The target was an S-protein homolog from Solanoideae, a subfamily of the nightshades.

Target sequence: MSLIKRFCILLTTLYFVNFFPATHGLSYELHIVNDLPNTDTLWYHCASGDKDFGYNKLKVGEDFHFSFSINLLFTTLYFCHFWWDKKQNVFDVFNKGLVSICSRDHTCYWKVKNEGFYAGPNLDSLQLMHEWKPE

Starting binder sequence: QKKEEKKKKEREELRREFEEFLRENPGASKEIQDLAKFQIFDLENLNNNPDPAIAESYDELARQMLAAFRAAVQ

Predicted starting complex, target first:
């Protein structure tokens, strides 16, 4: 093995170590699932301090999801506003206090139902977090 | 502080512009009317400041949407 090949291998390993901090423990995936009882349109608007997903529709049975990394100060926060059937509500779907509802794999589920908004580590282990409010 | 008061006044004016848009354009599509109503709610919620991490992009999105709606009904 030539000195050039040894040097390149060393550089690639140093690059990998230097550019691969422990950010994997900081990554999350959040899901919002429409489980409403009718075909009335569910609108949502989700945002954080540096990301705005805009206004979108979510069909019954659809799963809107996104991935993000939390910052070192753990100030990362996502909030969503929902509208359905002349009802609405706005609240955080992720913040420091909500991390505990996510799975050990850092997956967080929200389900939108007629009774309100459920969250938990998977679709079979959800609890009611918020109710609908009038427009 | 003066910056926060200025932002609140700008949002109040923008909310009134969406309300005026709805009054002046009853024939706009249902989707445009719904989105304008959602912006009115979001601008009010931003001024009540339910969370200090409110995205600055909310205000910019609202301005872009109003301009697009005005162009669409012209």
């Amino acid at each position: 093995m030539s000195l050039i090949k040894r040097f390149c291998i060393l550089l690639t390993t140093l690059y990998f170590v230097n550019f691969f901090p422990a950010t994997h423990g900081l990554s999350y995936e959040l899901h919002i699932v429409n489980d409403l009882p009718n075909t009335d349109t569910l609108w949502y608007h989700c945002a954080s301090g540096d990301k705005d997903f805009g206004y979108n529709k979510l069909k019954v049975g659809e799963d809107f999801h996104f991935s993000f990394s939390i910052n070192l100060l753990f100030t990362t926060l996502y909030f969503c506003h929902f509208w359905w059937d002349k009802k609405q509500n706005v609240f955080d779907v992720f913040n420091k206090g909500l991390v505990s509802i996510c799975s050990r794999d850092h997956t967080c589920y929200w389900k939108v139902k007629n009774e309100g908004f459920y969250a938990g580590p998977n679709l079979d282990s959800l609890q009611l977090m918020h109710e609908w409010k009038p427009e | 502080q003066k910056k926060e008061e200025k932002k609140k006044k700008e949002r109040e004016e923008l909310r009134r512009e969406f309300e005026e848009f709805l009054r002046e354009n009853p024939g706009a599509s249902k989707e445009i009317q719904d989105l304008a109503k959602f912006q009115i709610f979001d601008l009010e919620n931003l001024n009540n400041n339910p969370d200090p991490a409110i995205a600055e992009s909310y205000d910019e999105l609202a301005r872009q949407m109003l301009a697009a709606f005005r162009a669409a009904v012209q």

The site was a patch of strands rich in aromatic side chains, among them W43, H45, F79, H81 and W83, with K57 and V90 nearby. An adjoining target loop supplied S48, G49, the acidic D50 and D52, and Y55. The binder met this surface with its second and third helices.

All structures and binding outcomes here were computed predictions, not measurements. Each mutant was made from the best design so far, called the template, and all mutations were in the binder.

The F38H mutant was predicted to bind less tightly than the template, and its pose was uncertain. F38, in helix 2, had nestled against target W43, Y55 and W83. The smaller, more polar histidine was probably a poorer partner for those rings.

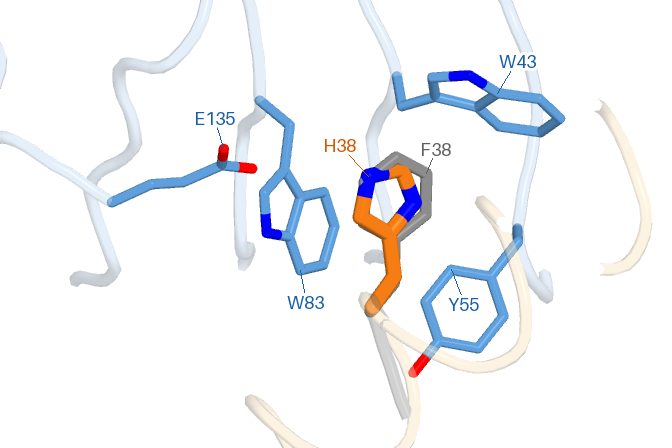
F38H near target W43, Y55 and W83, with the old side chain in gray, the new one in orange and target residues in blue. Dashes in these pictures mark polar contacts in a single prediction; a bond that most other predictions lack is treated as absent in the text.

With L35M, F38H and N45Y in helix 2, the binder underperformed the template in the prediction and could not be placed reliably. L35 had rested on target W43 and Y55, while N45 had only grazed V90. F38H had already hurt alone, so the effects of the other two mutations remained unclear.

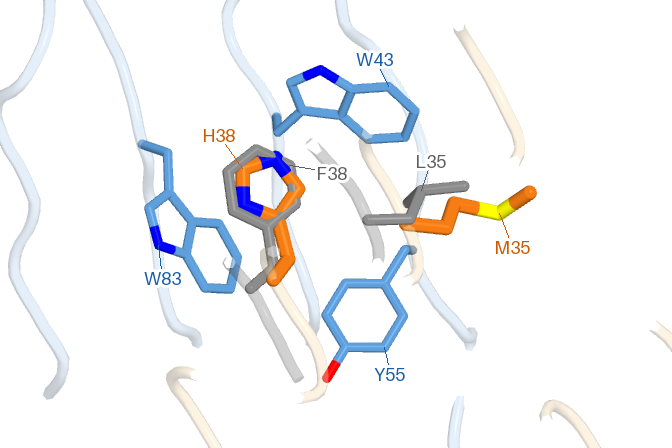
F38H and L35M beside target W43, Y55 and W83.

The Q39L mutant was compared with the template, and its predicted binding was far worse, with no dependable pose. Q39, in helix 2, had lain against target Y55. Leucine lacks glutamine's hydrogen-bonding amide and branches nearer the backbone, so either polarity or shape may have mattered.

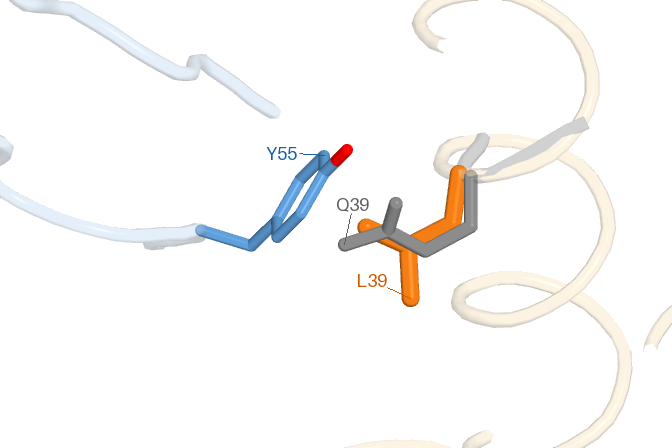
Q39L laid onto the template's pose, next to target Y55.

The complex with the N45Y mutant was modelled as far tighter than the template's. Where asparagine had brushed target V90, tyrosine packed against both V90 and F79, probably covering that nonpolar patch better. Elsewhere, binder A53 and A55 gained backbone hydrogen bonds to target G49 and S48, respectively, and A55 met target D50. This mutant became the template.

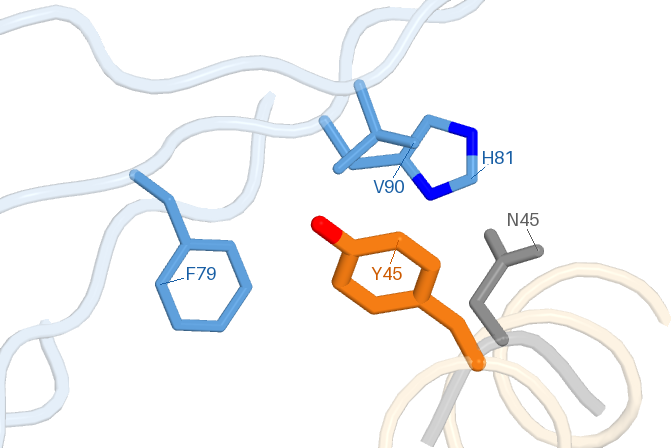
N45Y with target F79, H81 and V90.

With E31A in place, predicted binding fell far below the template's. E31, in helix 2, had leaned on target W43 and formed a salt bridge with target K57. The short, uncharged alanine did neither, which likely explained the drop. Binder Y45 also lost target F79, and both new backbone hydrogen bonds disappeared.

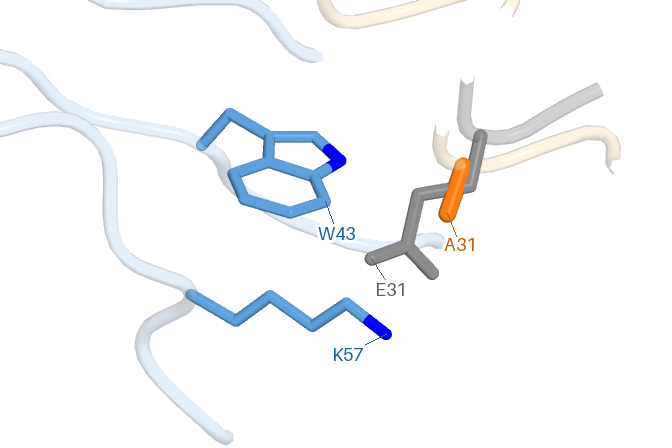
E31A with target W43 and K57.

The Y58N mutant was assessed against the template, and its computed binding was far better. Y58, in helix 3, had pressed on target H45, whereas asparagine only skimmed H45, D52 and Y55. Binder I54 gained contact with target S48, but the backbone hydrogen bonds from binder A53 and A55 were lost. The contacts did not explain so large a gain, though removing a bulky ring may have eased crowding. The template now carried N45Y and Y58N.

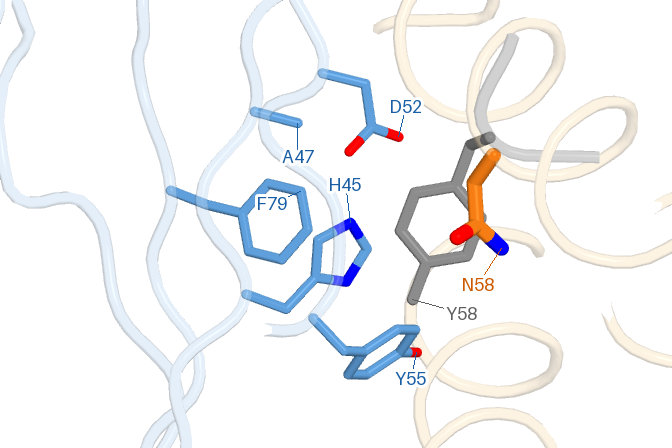
Y58N among target H45, D52 and Y55.

The mutant combining L35Y, F38E and F41Q was expected to bind far less tightly than the template, and no clear pose emerged. L35 and F38 had covered the aromatic cluster around target W43, and F41 had touched target H81 and Q88. A charge among the rings at position 38 was plausibly costly, but its effect was not isolated.

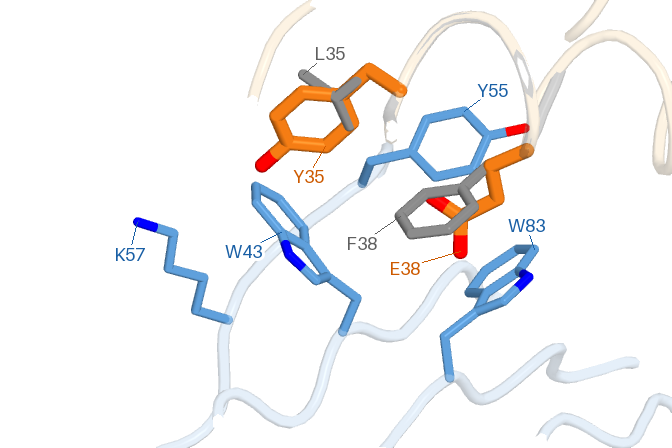
L35Y and F38E laid onto the template's pose, with target W43, Y55, K57 and W83.

With F41D alone, the binder roughly matched the template in the prediction. This helix 2 position lost its packing against target H81 and Q88, the aspartate found no lasting partner, and the pose shifted. The phenylalanine thus seemed dispensable, though the template was kept.

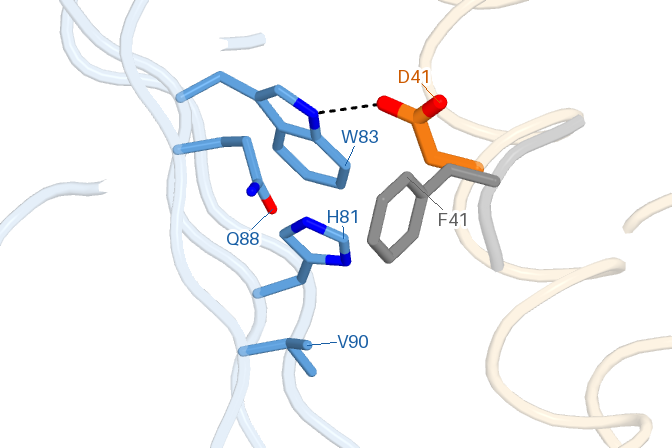
F41D near target H81, W83, Q88 and V90.

The mutant with F38S, I54Q and S57K was judged far worse than the template in predicted binding, and its placement was unreliable. Serine removed the ring at position 38. In helix 3, glutamine replaced an isoleucine that had sat against target S48 and F79, and lysine replaced a serine that had scarcely reached target D52. Losing two hydrophobic side chains at once was a likely cause.

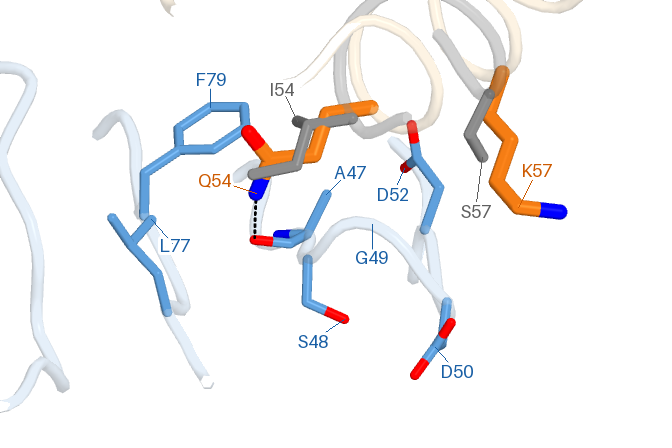
I54Q and S57K with target S48, G49, D50, D52 and F79.

The complex carrying L35W, S57L and N58H was predicted to be far weaker than the template's and had no well-defined arrangement. Tryptophan may have been too big for leucine's place against target W43 and Y55. The other two mutations added bulk near target D52, so no single one could be blamed.

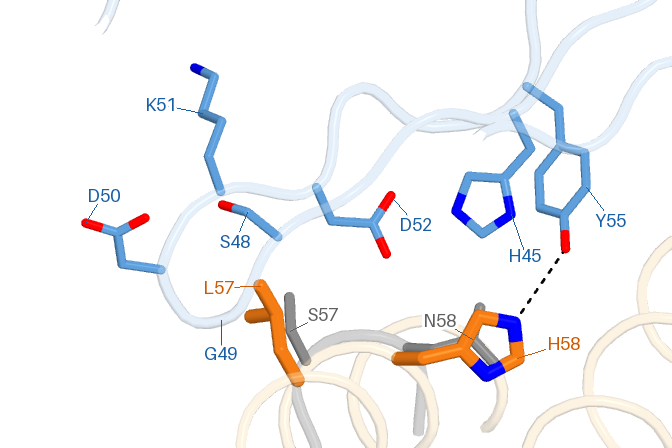
S57L and N58H beside target H45, D52 and Y55.

With L61A in helix 3, the binder was predicted to underperform the template. Leucine had reached target Y55, while alanine made no steady contact. Binder Q39 gained a hydrogen bond to that tyrosine, which apparently did not make up for the lost packing.

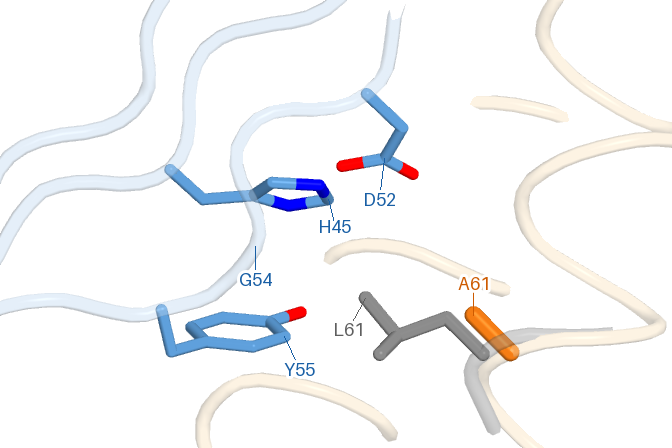
L61A with target H45, D52, G54 and Y55.

The L46V mutant was set against the template, and its modelled binding was about equivalent. L46, in helix 2, had packed against target F79, which the shorter valine hardly reached. That contact seemed to matter little, and the mutation was not kept.

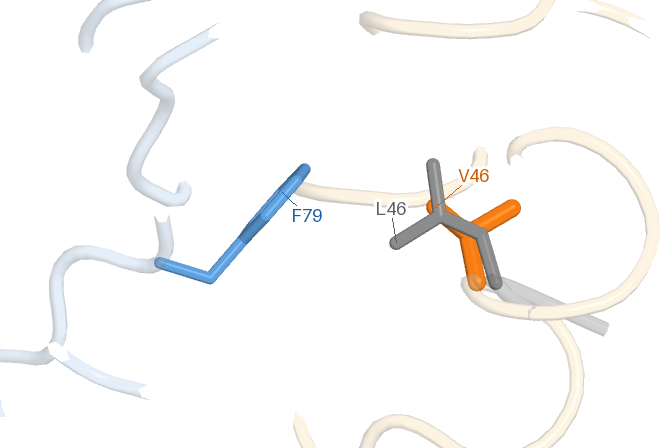
L46V beside target F79.

The S57A mutant was predicted to bind about as tightly as the template. Serine had grazed target D52, and alanine sat just as lightly against D52 and S48, suggesting that the hydroxyl contributed little. The template stayed unchanged.

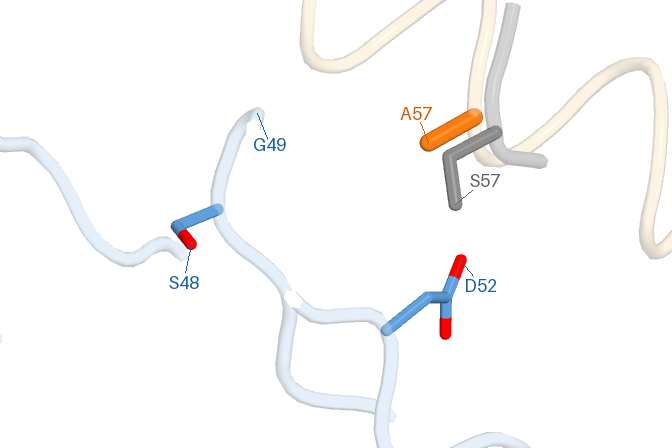
S57A near target S48, G49 and D52.

With E31D in place, the binder was roughly level with the template in computed binding. Although shorter, aspartate kept both the contact with target W43 and the salt bridge to target K57. Taken with E31A, this suggested that the acidic group mattered more than its exact reach. E31 was retained.

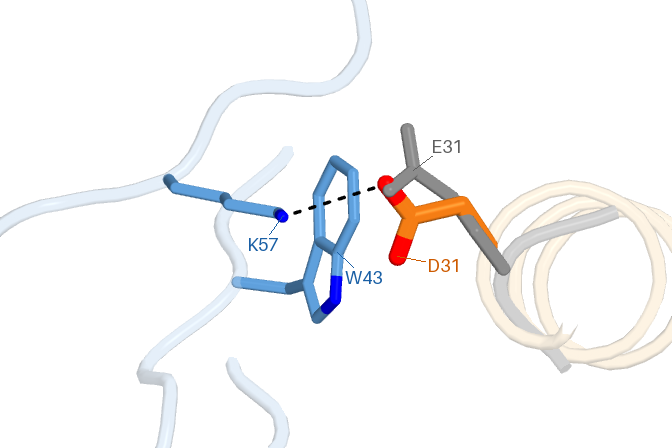
E31D with target W43 and K57.

The mutant with F41D, D51S and S57K was compared with the template, and its predicted binding was better. Binder D41 now hydrogen-bonded to target W83, and binder Q39 to target Y55. The new lysine lay against target G49 and D50, where its positive charge may have suited the acidic loop. Binder loop position 51 had no steady contact before or after. F41D alone had been neutral and the other two were never tried singly, so the gain belonged to the set, which entered the template.

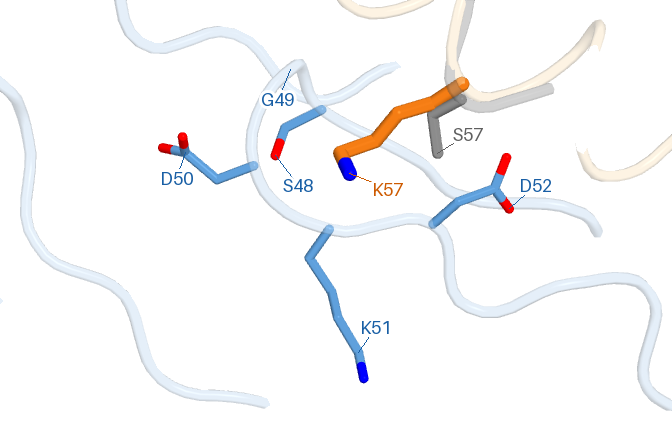
S57K along target S48, G49, D50, K51 and D52.

The complex with F38L, Q39Y and Y45I was modelled as far weaker than the template's, with no trustworthy pose. The mutations removed the ring facing target W43, Y55 and W83, the glutamine bonded to Y55, and the ring covering F79 and V90. Leucine and isoleucine may have been poor substitutes for flat rings, but the bulky tyrosine at position 39 could also have been responsible.

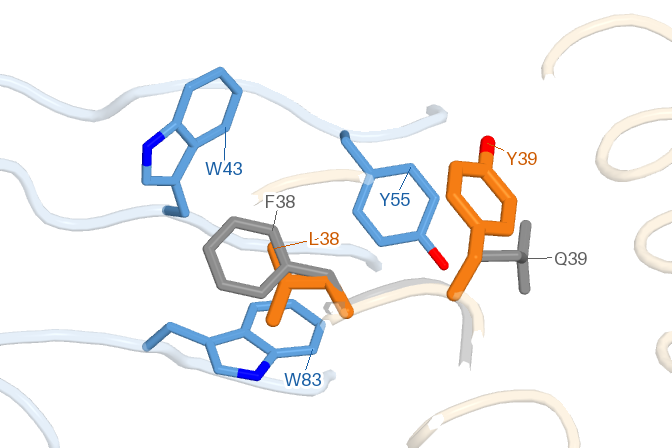
F38L and Q39Y laid onto the template's pose, with target W43, Y55 and W83.

With D42T in helix 2, the binder fell far short of the template in the prediction and could not be positioned with confidence. D42 had hydrogen-bonded to target H45, Y55 and H81 while resting against H81 and W83. Threonine's single neutral hydroxyl probably could not sustain the network made by a carboxylate.

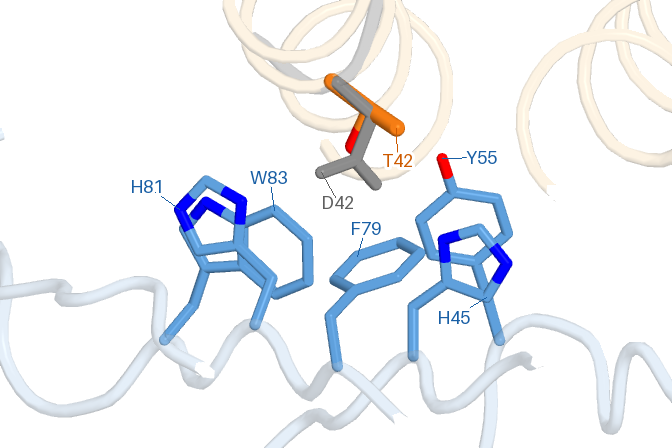
D42T laid onto the template's pose, among target H45, Y55, H81 and W83.

The best design overall carried F41D, N45Y, D51S, S57K and Y58N. It was predicted to bind far better than the start, with a confidently modelled interface.

Final binder sequence: QKKEEKKKKEREELRREFEEFLRENPGASKEIQDLAKFQIDDLEYLNNNPSPAIAEKNDELARQMLAAFRAAVQ

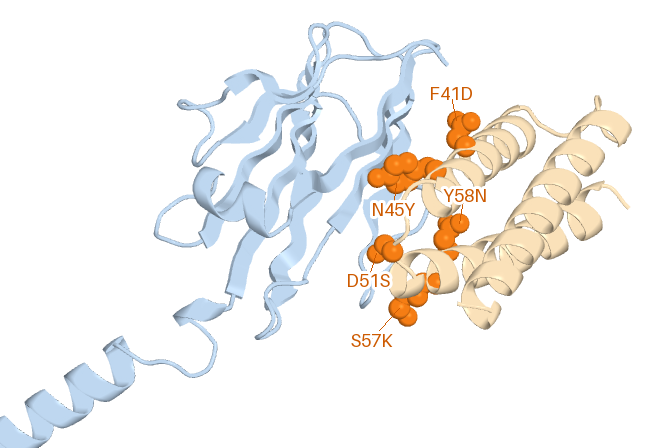
The final complex, with the target in pale blue, the binder in pale orange and side chains that differ from the start as orange spheres.

The predictions favored a binder that covered the target's aromatic patch while supplying a few well-placed polar groups. In helix 2, that meant phenylalanine at 38 against target W43, Y55 and W83, with leucine at 35 alongside, and tyrosine at 45 over target F79 and V90. The preferred polar groups were aspartate at 42 for target H45, Y55 and H81, glutamine at 39 for Y55, and either acidic residue at 31 for target K57.

In helix 3, the predictions favored leucine at 61 against target Y55 and asparagine over tyrosine at 58. Binder I54 and M65 added nonpolar packing, though neither was tested alone, and lysine at 57 was favored as part of a set with D41 and S51. The changes to avoid were polar replacements at 38, leucine at 39, threonine at 42, and trimming 31 or 61 to alanine.